The patch of bacterial thioredoxin that this antibody covers is built mostly from loops, with a short helix on one side and a strand on the other. It mixes small hydrophobic side chains with polar ones and exposed stretches of backbone.

The thioredoxin sequence: MVHINSEADFKIQVLDANKICLVDLFSNRCPPCKVLAPTISSLADRYAGKVTMCKVDVDQAPAVAQQYGVSAIPTVLIINNGKEIKRLIGLQPEPEYVAVLDKLVGEDKK

The starting antibody Fv: VH: EVQLLESGGGLVQPGGSLRLSCAASGFTLKEYNMSWVRQAPGKGLEWVSAISAIEGSTYYADSVKGRFTISRDNSKNTLYLQMNSLRAEDTAVYYCAKEGIYGAYWGQGTLVTVSS VL: DIQMTQSPSSLSASVGDRVTITCRASQSISIYLNWYQQKPGKAPKLLIYAASSLQSGVPSRFSGSGSGTDFTLTISSLQPEDFATYYCQQKPLSPPYTFGQGTKVEIK

The two are predicted to dock like this:
Amino acid sequence: MVHINSEADFKIQVLDANKICLVDLFSNRCPPCKVLAPTISSLADRYAGKVTMCKVDVDQAPAVAQQYGVSAIPTVLIINNGKEIKRLIGLQPEPEYVAVLDKLVGEDKK
Amino acid sequence: EVQLLESGGGLVQPGGSLRLSCAASGFTLKEYNMSWVRQAPGKGLEWVSAISAIEGSTYYADSVKGRFTISRDNSKNTLYLQMNSLRAEDTAVYYCAKEGIYGAYWGQGTLVTVSS
Amino acid sequence: DIQMTQSPSSLSASVGDRVTITCRASQSISIYLNWYQQKPGKAPKLLIYAASSLQSGVPSRFSGSGSGTDFTLTISSLQPEDFATYYCQQKPLSPPYTFGQGTKVEIK
């Protein structure tokens, strides 16, 4: 689990990384964001070594939320090699994230 | 390119009704929190109403609660404000706003005049 | 409801002056405060978001500071194009959103 608290750290850890990232945009004042946290932890275990799980506190790095035009939180961005390929808006059940990530990981297997 | 085009403003008598439309293009309306903000002539900005992304929960300022209804038609990518029991103090330019978490993108507005 | 009070209601200043506008919230709003500029006949334009973050394309002479209840918009060197009315906005995760009454800036 990578914790991102600045736009500069987001660039290094997500945008310039040559990997698949799941980015959880959250705030500590967001009750649905707290409900999502166990799901993100479960996904981190499930996709260890294949997908990097990133948490962005929008109160510490508001420019990230602004850059991606995020309207509601939680929002999960799926970023592959610095490019957003999917976003999941609001609280979603774990199978929704698994479906997206399995497709991406399966494509990398060839 | 994001565009918001408000319409439906005009002159109406006190106690009358009017429906404003906001046609959105360049983005999917239901994916964003959307709001209406108004500005009476020569006065400041007043938030009026909002509808939440996806779930569509609705919110109203106390000054309009029970008289105004926000809605959207996702198939037309259009936001609406139904205004009933209009009063002179509702006279304003009404802006449609695409809300981010922090700041918003605004349309050019449509004028509603309640004849007083 | 949270009330936002701006100070001053209007001001006149010369080109090159440092201009400071304040906004006070009736209770803590953390960093959830935006600053907008509005020119006559136009929709408001976002300048500062999250109290101190500069919106893309906005000149660096604009800056914001504060958290909690007391917030400041500063124009470090006033330019002729900065003639406008400025609004603070309190914007929590869920409505209502609340604007200050505005500050009109006139350039001498």

Every structure and outcome here is an in silico prediction, and none has been measured. Antibody residues are marked HC (heavy chain) or LC (light chain) and numbered sequentially along each chain; unmarked residues belong to the target.

At the outset, HC Tyr32, HC Asn33, HC Glu99 and HC Ile101 gather around Ser71 in a target loop, while HC Glu31 and HC Ile54 rest on Ile89 in the strand. The light chain covers the helix at Pro62, Ala63 and Gln66, along with loop residues Arg29, Cys30, Asp59 and Ile73. Each round alters the incumbent, the best design so far, and is judged against it.

Round 1 tries LC Y32V + LC S53Y. LC Tyr32, in CDR-L1, lies against Arg29 and Asp59 and hydrogen-bonds to the latter, while LC Ser53, in CDR-L2, only grazes Pro62. Predicted binding is stronger, and the pair becomes the incumbent. The valine hardly reaches Arg29, but the new tyrosine packs on Pro62. Aromatic rings sit well against proline, so that may be the gain, though the changes are not tested separately.

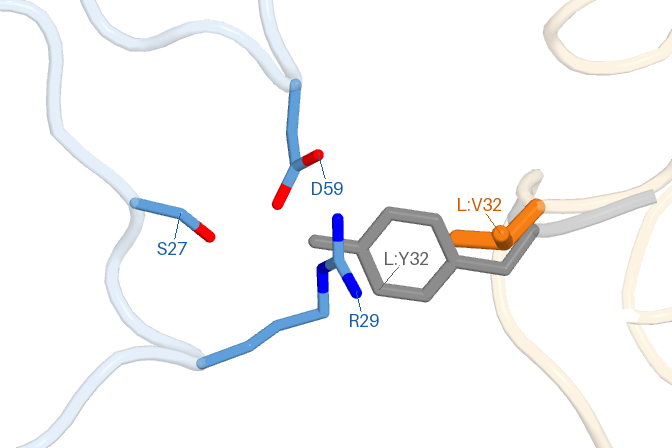
LC Y32V near Ser27, Arg29 and Asp59, with the old side chain in gray, the new one in orange and target residues in blue. Throughout, dashed lines are the polar contacts of just the one model drawn; the text goes by what most predictions agree on, which may be fewer bonds.

Round 2 brings HC Y102F + LC V32Y. HC Tyr102, in CDR-H3, touches Pro62 and hydrogen-bonds to Asp59 and the Val58 backbone; LC Val32 just brushes Arg29. Predicted affinity increases, and both changes are kept. The restored LC Tyr32 recovers its contacts with Arg29 and Asp59, and the phenylalanine settles against Val58 and Pro62. That nonpolar spot seems to manage without a hydroxyl, but either change could be responsible.

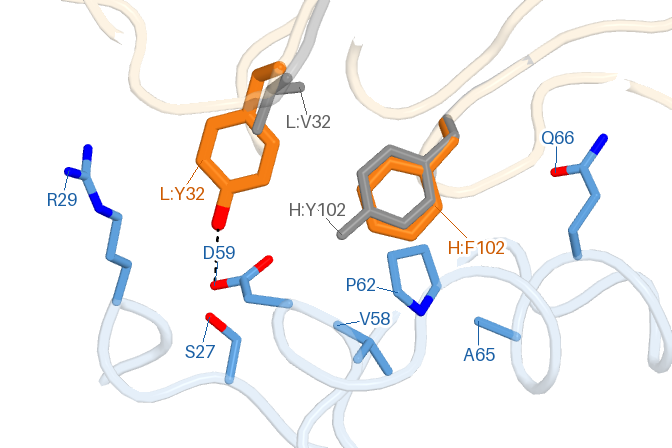
HC Y102F + LC V32Y with Arg29, Val58, Asp59 and Pro62.

In round 3, HC Y32E + HC G103F replaces a tyrosine resting on Ser71 and a glycine at the fringe of Gln66. The variant underperforms badly in silico and has no reliable pose, so the incumbent stays. Trading a ring for a charge could be costly, as could crowding a glycine's place in CDR-H3.

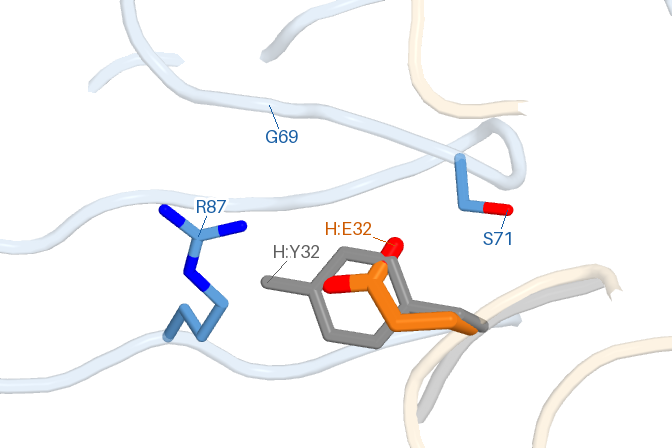
HC Y32E, laid onto the incumbent's pose, near Gly69, Ser71 and Arg87.

Round 4 makes a single change, HC A53H, where a CDR-H2 alanine lightly touches Ala72. Predicted binding is much weaker, and the alanine remains. The histidine does reach Ile89, and HC Ile54 picks up Ala72, but HC Ile101 loses Val58 and LC Leu93 loses Cys30. The larger side chain may nudge the antibody out of its fit.

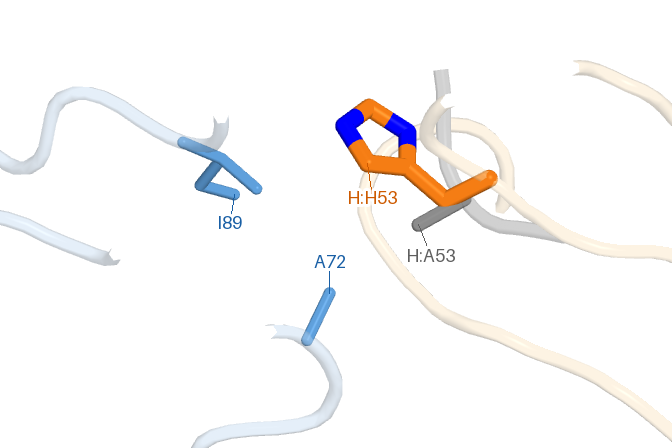
HC A53H beside Ala72 and Ile89.

Round 5 turns to the helix with LC Y49N + LC A50F. LC Tyr49, a framework residue, spans Pro62, Ala63 and Gln66, and LC Ala50 sits against Pro62. The pair is computed to be highly unfavorable and is dropped. No trustworthy pose emerges. Asparagine probably cannot cover what tyrosine does, and phenylalanine may not fit in the alanine's space.

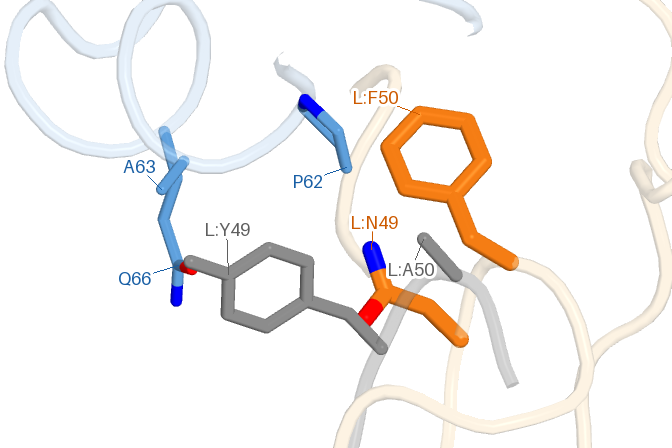
LC Y49N + LC A50F at Pro62, Ala63 and Gln66.

Round 6 combines LC Y53L + LC L93D. LC Tyr53 leans on Pro62, and LC Leu93, in CDR-L3, lies against Arg29, Cys30 and Ile73. Predicted affinity decreases sharply, leaving the incumbent in place and the variant's pose uncertain. Aspartate might seem a partner for Arg29, but it would also put a charge beside nonpolar Cys30 and Ile73. Losing the ring on Pro62 may contribute too.

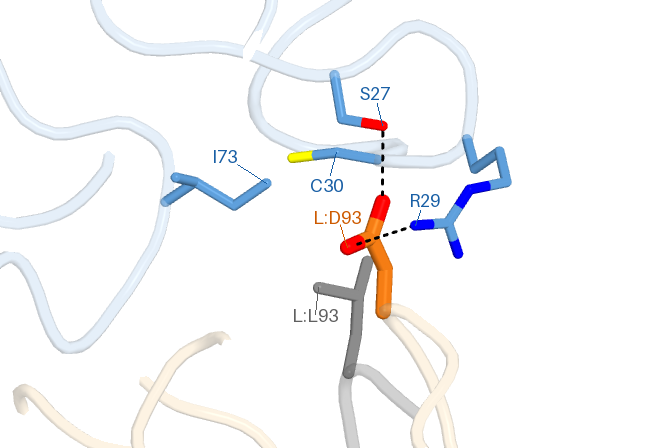
LC L93D near Ser27, Arg29, Cys30 and Ile73.

Round 7 tests LC Y49D alone, exchanging the tyrosine that lies across Pro62, Ala63 and Gln66. Predicted binding is far weaker, so the tyrosine stays. Aspartate hydrogen-bonds to Gln66 but gives up the packing, and LC Gln55 loses its own bond to Gln66. Although LC Ile31 and LC Tyr53 gain contacts on the helix, they apparently cannot replace a broad ring.

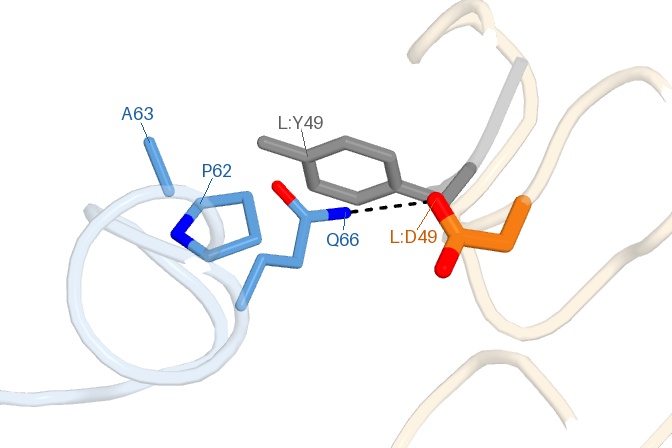
LC Y49D facing Pro62, Ala63 and Gln66.

Round 8 alters CDR-H3 with HC I101R + HC F102L. HC Ile101 nestles among Val58, Val70, Ser71 and Ile73 and shares a backbone hydrogen bond with Val70; HC Phe102 covers Val58 and Pro62. This design falls far below the incumbent in silico and is discarded, with no dependable pose. A long, charged arginine looks ill suited to such hydrophobic surroundings, and leucine offers less surface than phenylalanine.

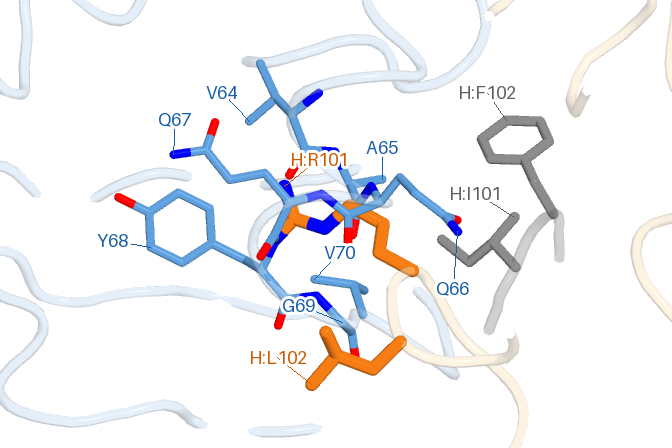
HC I101R + HC F102L, laid onto the incumbent's pose, near Ala65, Gln66, Gly69 and Val70.

Round 9, HC F102V + LC Y49Q, swaps the ring on Val58 and Pro62 and the ring along the helix. Predicted affinity decreases steeply, and neither change is retained. The variant cannot be placed with confidence, but removing both aromatic neighbors plausibly leaves Pro62 poorly covered.

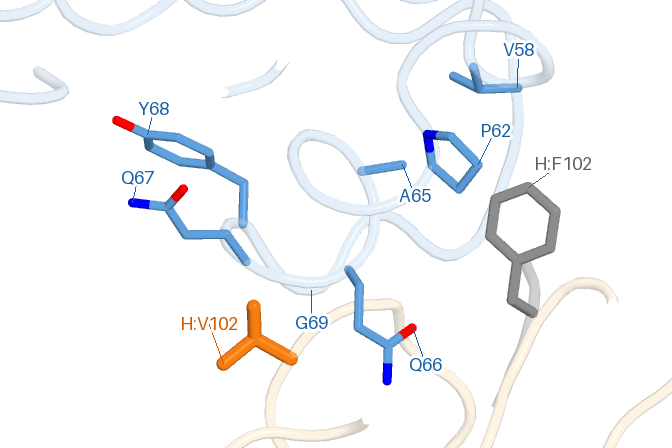
HC F102V, laid onto the incumbent's pose, near Val58, Pro62, Ala65 and Gln66.

Round 10 applies HC G100V + HC I101T. The glycine skims Val70 and Ser71, while the isoleucine packs against both, plus Val58 and Ile73. The combination is computed to be strongly unfavorable and is set aside. Without a credible pose, the cause is open: threonine makes a hydrophobic contact smaller and more polar, and valine, which branches close to the backbone, may strain the loop.

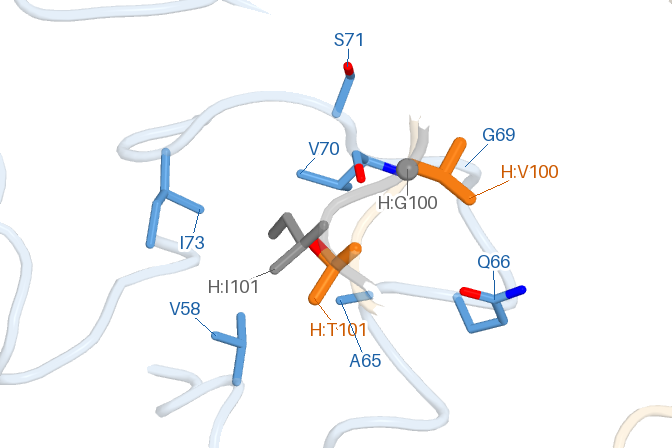
HC G100V + HC I101T, laid onto the incumbent's pose, near Val58, Val70, Ser71 and Ile73.

Round 11 works around Gln66 with HC G103L + LC Q55R. The glycine scarcely touches it, and the glutamine hydrogen-bonds to it. Predicted binding is much weaker, the pose is unresolved, and the incumbent holds. Arginine may disturb the hydrogen bond, or HC position 103 may lack room for a large side chain, which would also fit round 3.

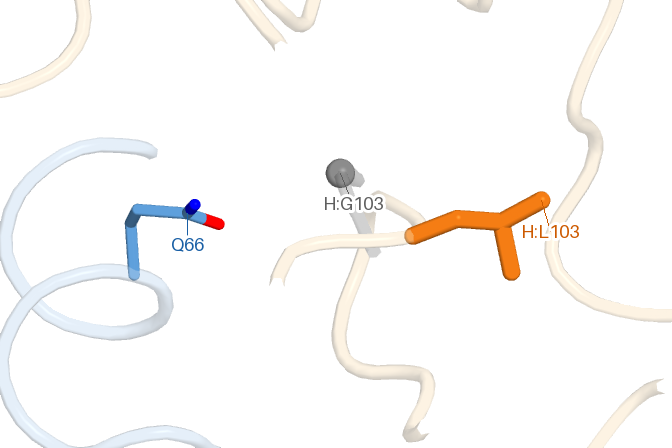
HC G103L, laid onto the incumbent's pose, next to Gln66.

Round 12 makes two conservative swaps, LC I31L + LC L93V. LC Ile31 is in glancing contact with Asp59 and Pro62, and LC Leu93 packs against Arg29, Cys30 and Ile73. The variant underperforms by a wide margin in silico and is not kept. The new leucine only grazes Asp59, the valine only grazes Arg29, and LC Tyr32 stops packing on Asp59. Valine seems too short to reach Cys30 and Ile73, though it may not account for the whole loss.

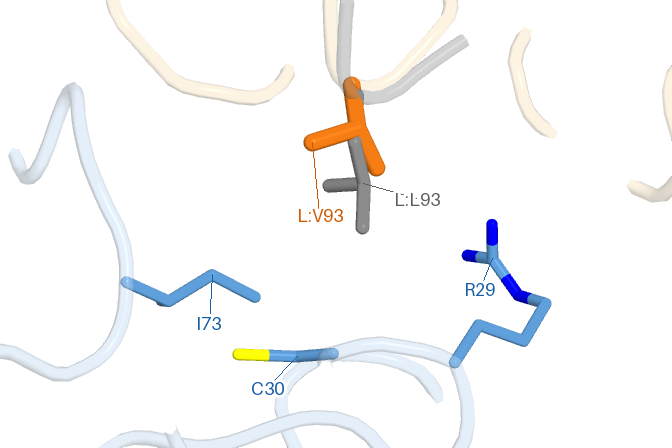
LC L93V with Arg29, Cys30 and Ile73.

Round 13 introduces HC G100L, at the glycine that skims Val70 and Ser71. Predicted affinity increases, making this the new incumbent. Leucine packs on Gly69, the HC Phe102 backbone gains a hydrogen bond to Gln66, and LC Ser30 bonds to Arg29. Some packing on Ile73, Asp59 and Cys30 is lost. Gly69 has no side chain, so leucine may be covering otherwise bare backbone. It also branches farther out than the valine of round 10, though that result was entangled with HC I101T.

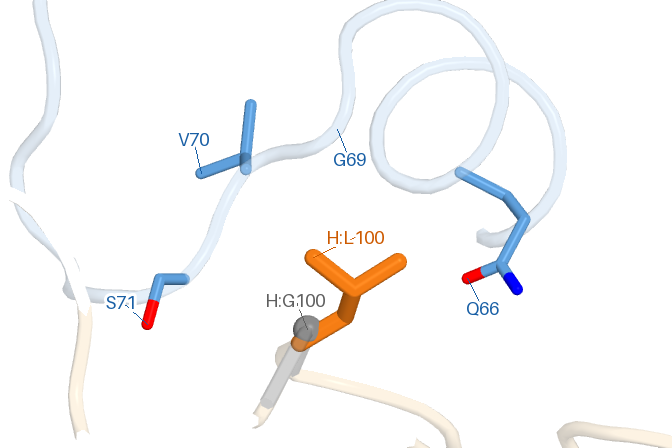
HC G100L among Gln66, Gly69, Val70 and Ser71.

Round 14 tries HC F102Q, where the phenylalanine lies on Val58 and Pro62 and bonds to Gln66 through its backbone. The change is computed to be very unfavorable and is not adopted. Glutamine keeps Pro62 but loses Val58 and the Gln66 bond, and LC Ser30 lets go of Arg29. Together with the leucine and valine variants, this suggests that the site prefers an aromatic ring.

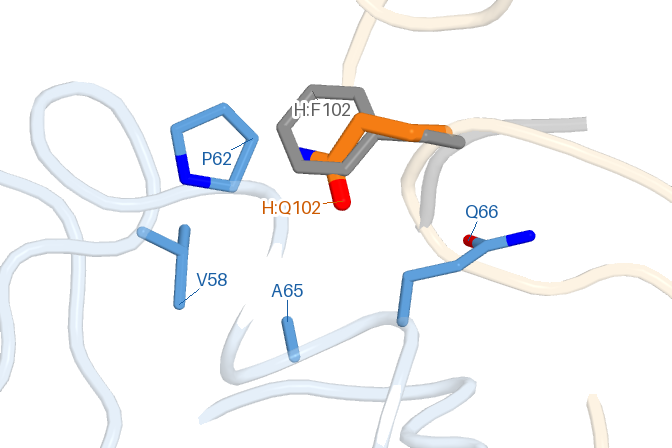
HC F102Q near Val58, Pro62, Ala65 and Gln66.

Round 15 pairs HC E31L + LC Y49K. The CDR-H1 glutamate rests on Ile89, and the tyrosine stretches over Pro62, Ala63 and Gln66. Predicted binding is weaker, so the incumbent stands. Leucine still touches Ile89, but lysine holds only Gln66, and the HC Phe102 and LC Ser30 hydrogen bonds disappear. The missing tyrosine is the likelier cause, given round 7.

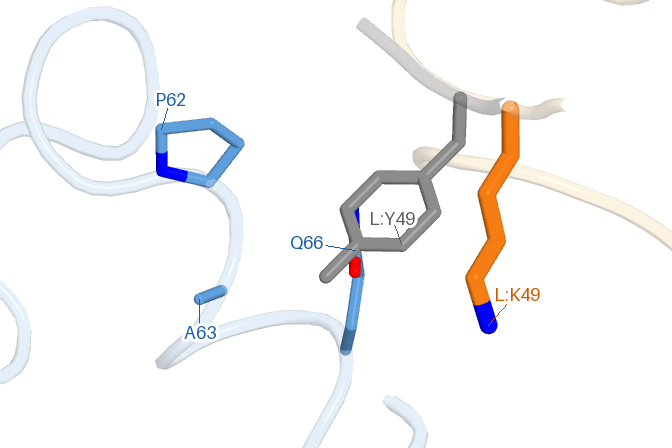
LC Y49K alongside Pro62, Ala63 and Gln66.

Round 16 makes the change HC E31H, again at the glutamate on Ile89. Predicted affinity is essentially unchanged, and the glutamate is retained. Histidine meets Ile89 as well, suggesting that this contact does not depend on a negative charge.

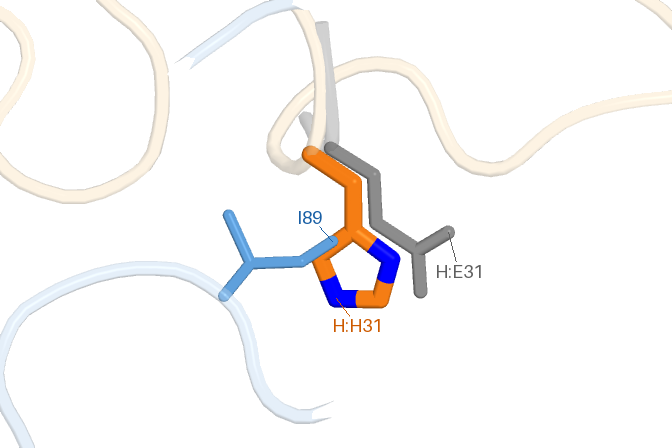
HC E31H against Ile89.

The best design overall is the one from round 13, which differs from the start by HC G100L + HC Y102F + LC S53Y. Its predicted binding is far stronger than the starting antibody's, and its interface is modelled with confidence.

Its sequence: VH: EVQLLESGGGLVQPGGSLRLSCAASGFTLKEYNMSWVRQAPGKGLEWVSAISAIEGSTYYADSVKGRFTISRDNSKNTLYLQMNSLRAEDTAVYYCAKELIFGAYWGQGTLVTVSS VL: DIQMTQSPSSLSASVGDRVTITCRASQSISIYLNWYQQKPGKAPKLLIYAASYLQSGVPSRFSGSGSGTDFTLTISSLQPEDFATYYCQQKPLSPPYTFGQGTKVEIK

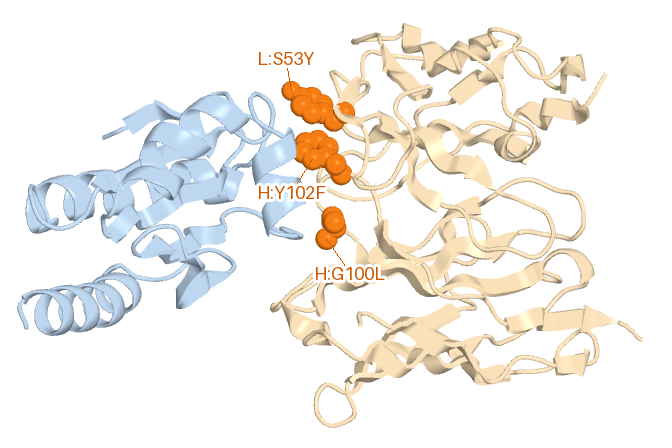
The final complex, with thioredoxin in pale blue, the antibody in pale orange and side chains that differ from the start as orange spheres.

For this target, the predictions favor aromatic cover around Pro62: phenylalanine at HC 102, which also reaches Val58, and tyrosine at LC 49 along the helix. Tyrosine at LC 53 joins them, although its benefit is never isolated. They also favor leucine at HC 100 over Gly69 and, on the evidence of paired changes, isoleucine at HC 101 against Val58 and Val70 and leucine at LC 93 against Arg29 and Ile73.

Hydrogen bonds complete the modelled interface, from HC Asn33 and HC Glu99 to Ser71, LC Ser30 to Arg29, LC Tyr32 to Asp59 and LC Gln55 to Gln66. HC 31 accepts glutamate or histidine. The predictions argue against shorter or polar replacements at the main packing positions, against added bulk at HC 53 and possibly HC 103, and against giving up a well-seated ring to gain a hydrogen bond.